Researcher: A phenylalanine on a strand of the head decoration protein from Lactobacillaceae lies against the helix of a 65-residue minibinder.

The head decoration protein is the target: MTVKHDFISENQVLGNVQHKVALPALIGSTGVTAVTADNFGRKVIPAGTVVGGSASFLDDSQAVLSAGQDANAQGVLEHDVDVTSGNATGTVIIFGFVNTARIPNVTVSDAAKKSLAGKVTFFNRQ

The starting binder is: SPGGVIQYRIRLTLELEEIGDPDIVSVEVVLDADSEELLAEYQNNLPTIIELLARYLRRRKRDRQ

How does the binder sit around that ring?

Modeller: The ring is target F95, and binder Y42, N45 and I49 rest against it. Farther along, the helix meets a target loop running from S56 to S61. Every structure and binding effect I describe comes from computation, with none measured.

Researcher: Would you expect L to M at position 38 of the binder to destabilise the complex?

Modeller: No, predicted stability stays about the same. Both side chains reach from the helix to target H19 and F97, a fair exchange between similarly sized hydrophobic residues. The starting binder remains the parent sequence, which changes only when a mutant improves on it.

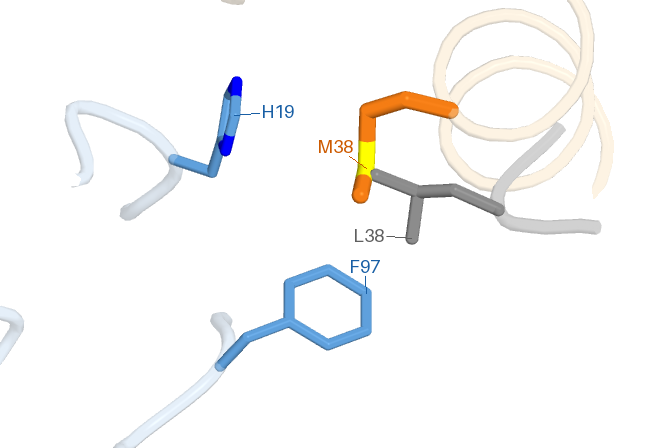
L to M at position 38, with the old side chain gray, the new one orange, and target H19 and F97 blue. Here and below, any dashes link polar atoms that lie close in one sampled model; the text follows the consensus of the predictions, so the two can differ.

Researcher: Should that mutation together with I to P at position 6 bind worse than the parent sequence?

Modeller: No, it is predicted to bind about as well. Binder I6, in a loop, only grazes target V17, so proline probably gives up little by making no lasting contact. The binder shifts, and its M38 touches target H19 but not F97.

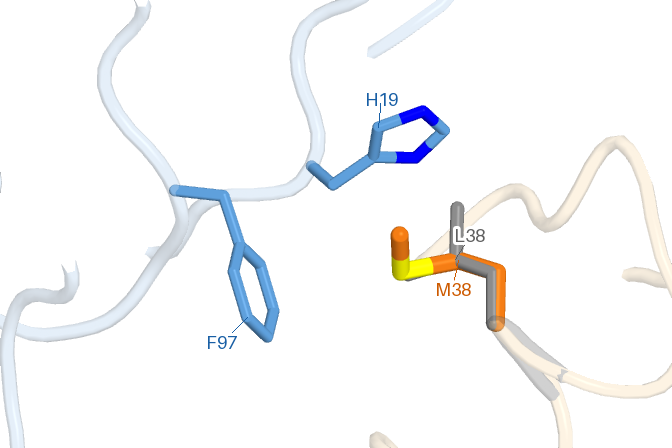
L to M at position 38 near target H19 and F97, with the old binder overlaid on the new pose.

Researcher: Is R to E at position 55 better, worse or the same for binding?

Modeller: Worse, by prediction. This helix arginine hydrogen-bonds to target S56, leans on L58 and forms a salt bridge with D59. The mutant cannot be placed reliably, but repulsion between glutamate and target D59 is a plausible cause.

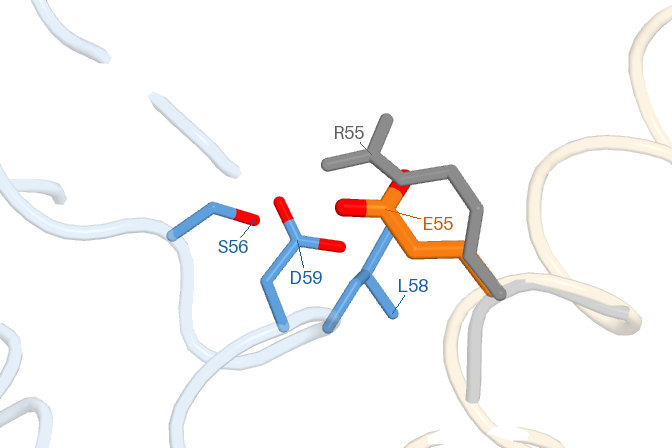
R to E at position 55, overlaid on the earlier pose beside target S56, L58 and D59.

Researcher: Is V to Y at position 29, with I to F at position 49, harmful or helpful?

Modeller: Harmful to the modelled complex. On the binder's second strand, tyrosine presses against target V21, which valine only brushed. On the helix, phenylalanine keeps target F95 and adds V21. Other contacts form, though binder L53 leaves target L23. Two new rings may crowd one patch, but neither can be blamed separately.

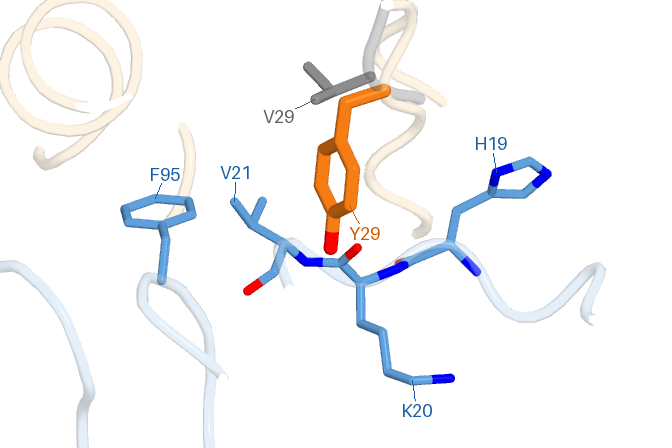
V to Y at position 29 beside target H19, K20, V21 and F95.

Researcher: Would D to N at position 63 destabilise the complex?

Modeller: Yes, that is the prediction. Either residue hydrogen-bonds to target S61 from the end of the helix. The binder moves and loses a negative charge, but the contacts do not explain the decline.

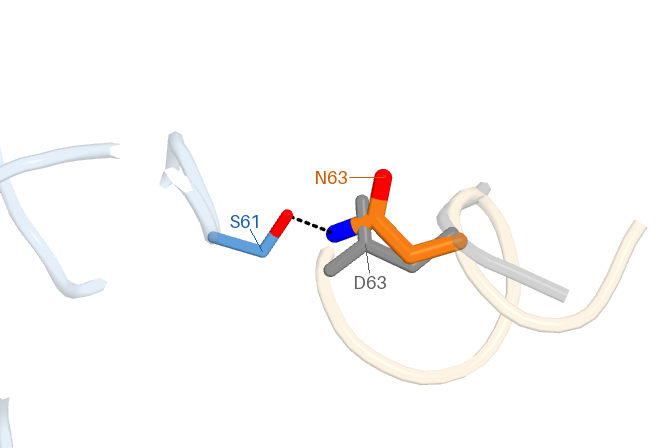
D to N at position 63 near target S61, with the old binder overlaid on the new pose.

Researcher: Should I to L at position 49 bind worse than the parent sequence?

Modeller: No, it is predicted to bind far better, and this mutant becomes the parent sequence. Leucine keeps target F95 and also reaches V21. The binder resettles, bringing its L31 onto target F95 and its T48 onto K119, while its L38 leaves target H19 and its L53 leaves L23. Leucine branches farther from the backbone than isoleucine, which may fit this hydrophobic patch without phenylalanine's bulk.

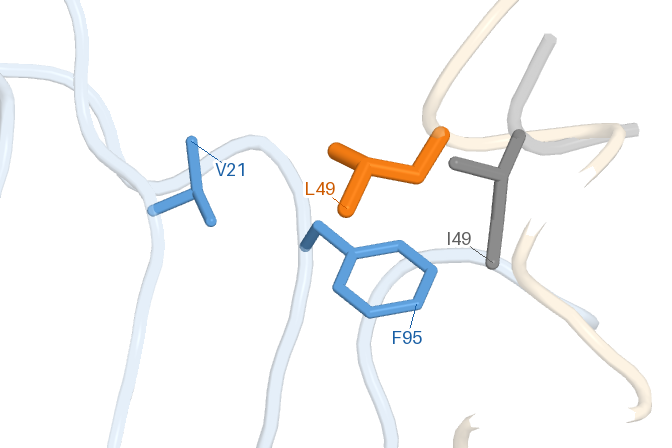
I to L at position 49 beside target V21 and F95.

Researcher: How does L to Y at position 53, with R to E at position 59, compare?

Modeller: Predicted binding is far worse. In the parent helix, L53 skims target V21 and I94, while R59 hydrogen-bonds to the backbone of target F57 and lies along L58 through S61. The mutant has no trustworthy placement. Glutamate near target D59 and D60 may be repelled, though the tyrosine could also contribute.

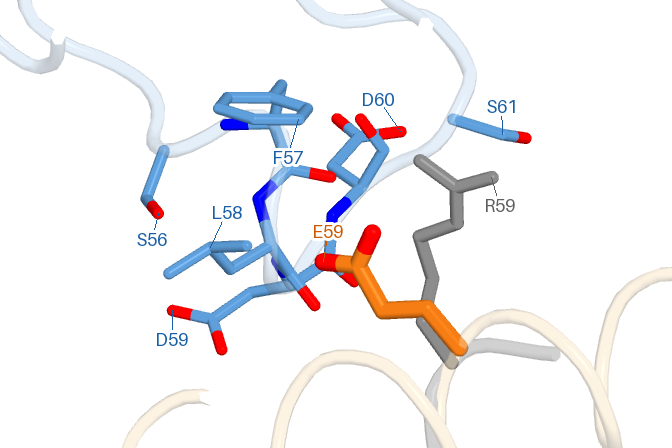
R to E at position 59, overlaid on the earlier pose beside target S56 through S61.

Researcher: Does I to L at position 6, with R to M at position 55, harm or help?

Modeller: Neither; the prediction is roughly neutral. Either residue at position 6 touches target V17. Methionine loses arginine's hydrogen bond and salt bridge but lies against target L58 and D59. Binder R62 now forms a salt bridge with that aspartate, which may compensate.

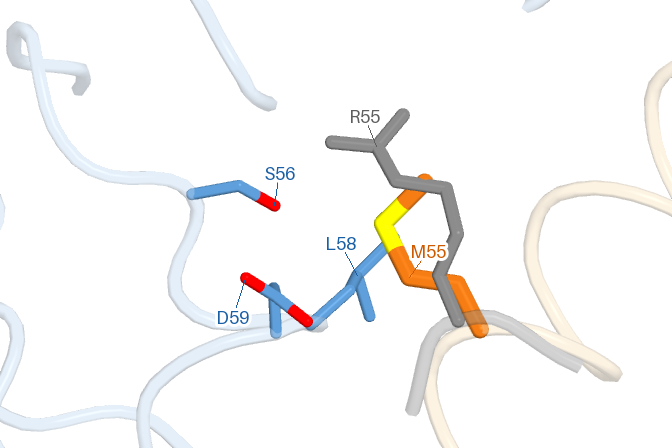
R to M at position 55 beside target S56, L58 and D59.

Researcher: Would you expect D to R at position 34 to destabilise the complex?

Modeller: No, computed stability is about the same. The pose changes, but neither residue in this binder loop holds a steady contact with the target, which may be why the charge reversal is tolerated.

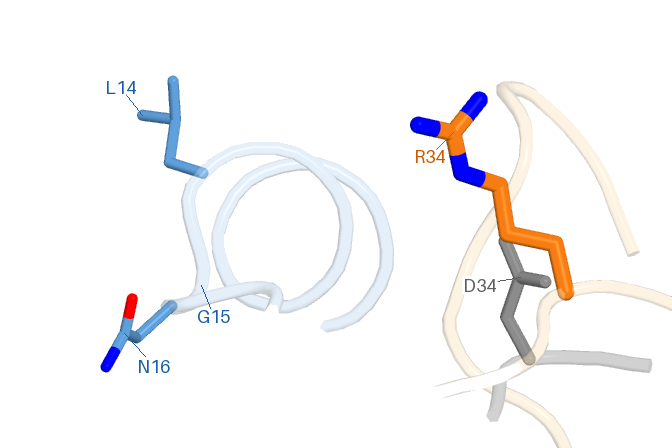
D to R at position 34 with target L14, G15 and N16.

Researcher: Should S to E at position 26, with E to V at position 28, bind worse?

Modeller: Yes, it is predicted to fall below the parent sequence. Neither original strand residue engages the target steadily, and of the replacements only valine grazes target F7. The binder shifts, gaining contacts through E41 and Y42, but its I6, V29 and L31 leave target V17, V21 and F95 respectively. Those hydrophobic losses may outweigh the gains.

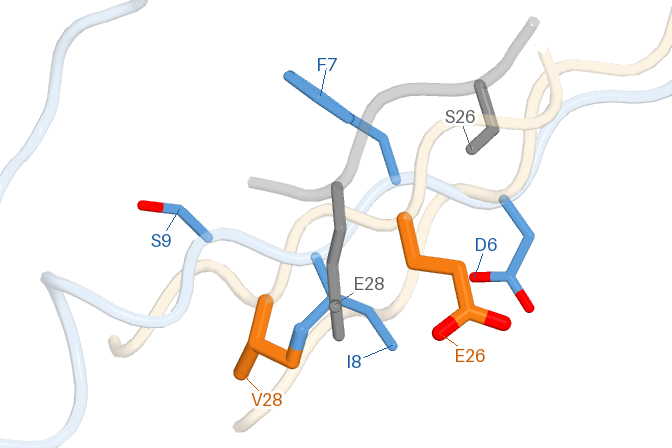
S to E at position 26 and E to V at position 28 near target D6 through S9, with the old binder overlaid on the new pose.

Researcher: Is V to I at position 27, with L to F at position 53, better, worse or the same?

Modeller: Far worse, in the predictions. Isoleucine just reaches target L23, where valine had no stable contact. Phenylalanine settles on target V21, whereas leucine lightly touched V21 and I94, and binder I6 loses target V17. Added bulk may be at fault, but these modest changes do not explain so large a drop.

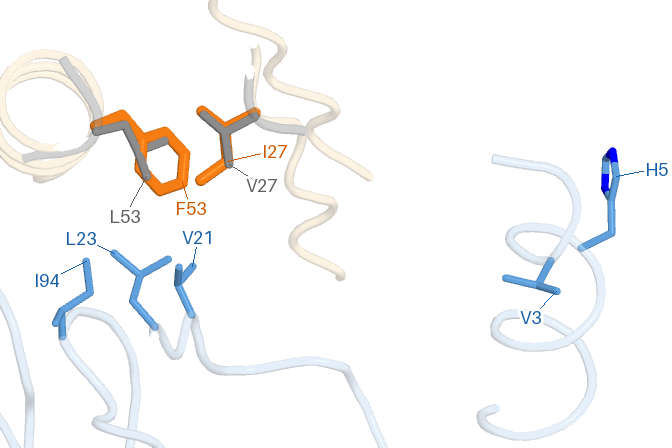
V to I at position 27 and L to F at position 53 with target V21, L23 and I94.

Researcher: Is Y to R at position 42 harmful or helpful?

Modeller: It is predicted to be harmful. Both residues reach target F97 from the helix, though an aromatic partner may suit that ring better. Despite new contacts with target V3 and F7, binder L31 loses target F95, and binder R64 approaches the like charge of target K4.

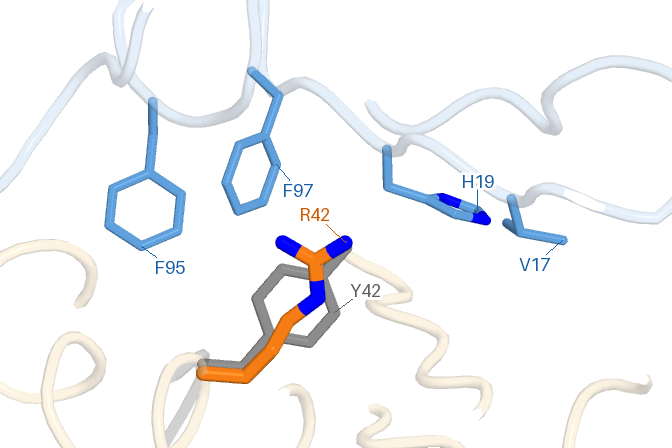
Y to R at position 42 with target V17, H19, F95 and F97.

Researcher: Would L to I at position 52, with R to K at position 59, destabilise the complex?

Modeller: Yes, the modelled complex is less stable. Isoleucine still meets target L58, I94 and K119, lysine retains arginine's loop contacts, and binder Y56 adds target P24. The contacts leave this unexplained, although isoleucine generally suits helices less well than leucine.

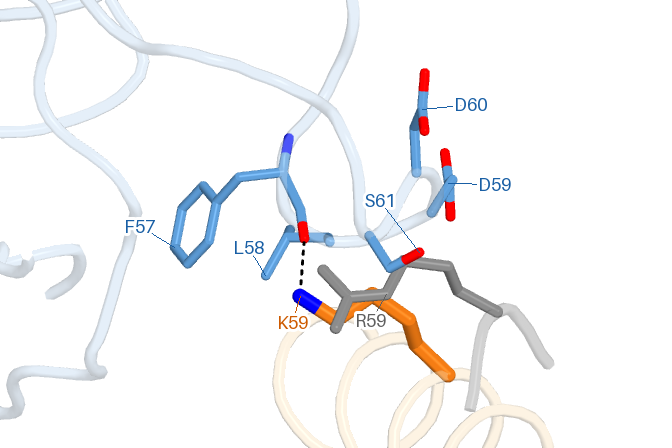
R to K at position 59 beside target F57 through S61.

Researcher: Should Y to Q at position 56, with R to M at position 64, bind worse than the parent sequence?

Modeller: Yes, weaker binding is expected. Glutamine keeps tyrosine's neighbours, target L23 and L58, but probably offers them a poorer hydrophobic surface. Position 64 has no lasting contact either way. The binder also moves and its I6 loses target V17, so the cause is uncertain.

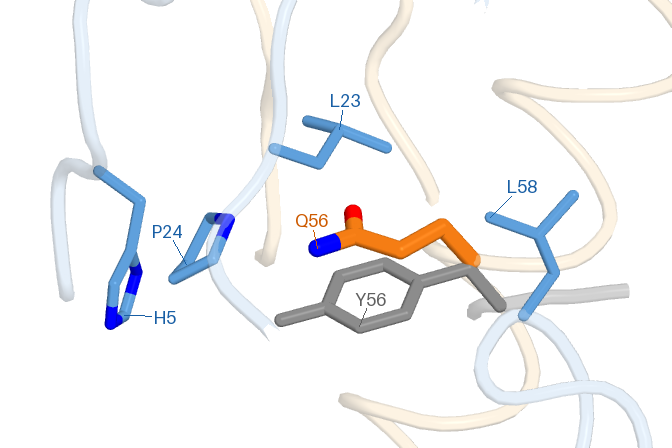
Y to Q at position 56 with target H5, L23, P24 and L58.

Researcher: Is R to Y at position 55 better, worse or the same?

Modeller: Worse, as modelled. Tyrosine keeps target L58 but loses S56 and D59, and binder Y56 comes off target L58. New backbone hydrogen bonds to target K4 and D6 appear not to make up for it. Since the methionine mutant holds level, this position may prefer a flexible chain to a rigid ring.

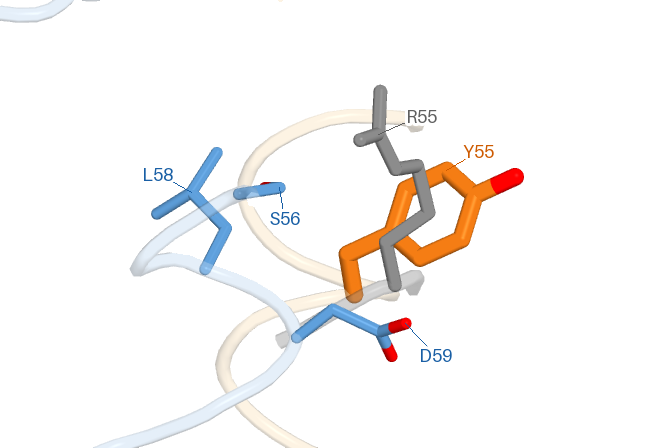
R to Y at position 55 beside target S56, L58 and D59.

Researcher: Is L to M at position 38, with E to W at position 41, harmful or helpful?

Modeller: Helpful, by prediction, and both mutations enter the parent sequence. On the helix, E41 touches only target F97. Tryptophan spreads across target F95, G96, F97, G118, K119 and T121, and hydrogen-bonds to T121. Methionine keeps target F97 and adds H19. The broad ring with its hydrogen-bond donor looks the likelier contributor, as methionine alone is neutral in the starting binder, but no mutant isolates it.

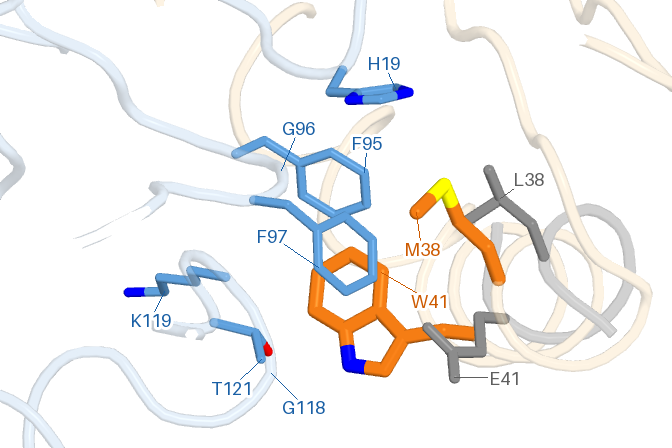
E to W at position 41 and L to M at position 38 with target H19, F95, F97, K119 and T121.

Researcher: Would you expect L to Y at position 52 to destabilise the complex?

Modeller: No, predicted stability is about unchanged, so leucine stays. Tyrosine meets the same target residues, L58, I94 and K119, while binder Y56 loses target L58. There seems to be room for a ring here, without any advantage.

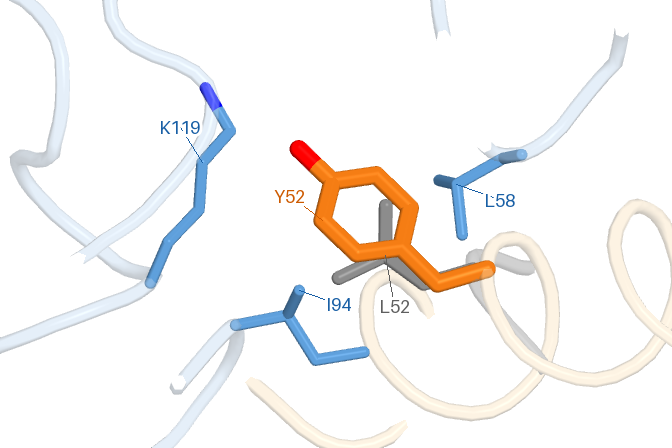
L to Y at position 52 beside target L58, I94 and K119.

Researcher: Which design ranks best overall?

Modeller: The one carrying I to L at position 49, L to M at position 38 and E to W at position 41. It is predicted to bind far better than the start, with a confidently modelled interface.

Its sequence is: SPGGVIQYRIRLTLELEEIGDPDIVSVEVVLDADSEEMLAWYQNNLPTLIELLARYLRRRKRDRQ

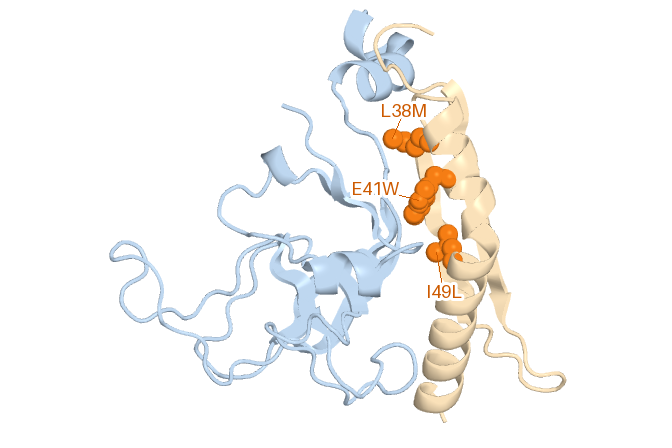
The final complex, with the target pale blue, the binder pale orange and the side chains that differ from the start as orange spheres.

Researcher: What does this target want from a binder?

Modeller: The predictions favor well-fitted hydrophobic side chains around target F95 and F97. On the binder, that means leucine at 49 spanning target V21 and F95, tryptophan at 41 together with methionine at 38, and tyrosine rather than arginine at 42. Binder V29 and L31 cover the same patch from the strand, and binder D32 pairs its backbone with target Q18.

Around target L58 and its acidic loop, they favor leucine or tyrosine at binder position 52, arginine or possibly methionine at 55, and keeping Y56, R59 and D63. They disfavor glutamate facing that loop and tyrosine at 55. Mutants with rings at 29 and 49, or at 53, also fare poorly, though that evidence, like that for 56 and 59, comes from paired mutations. Extra contacts alone do not ensure better predicted binding, so each side chain should match its patch in shape and charge.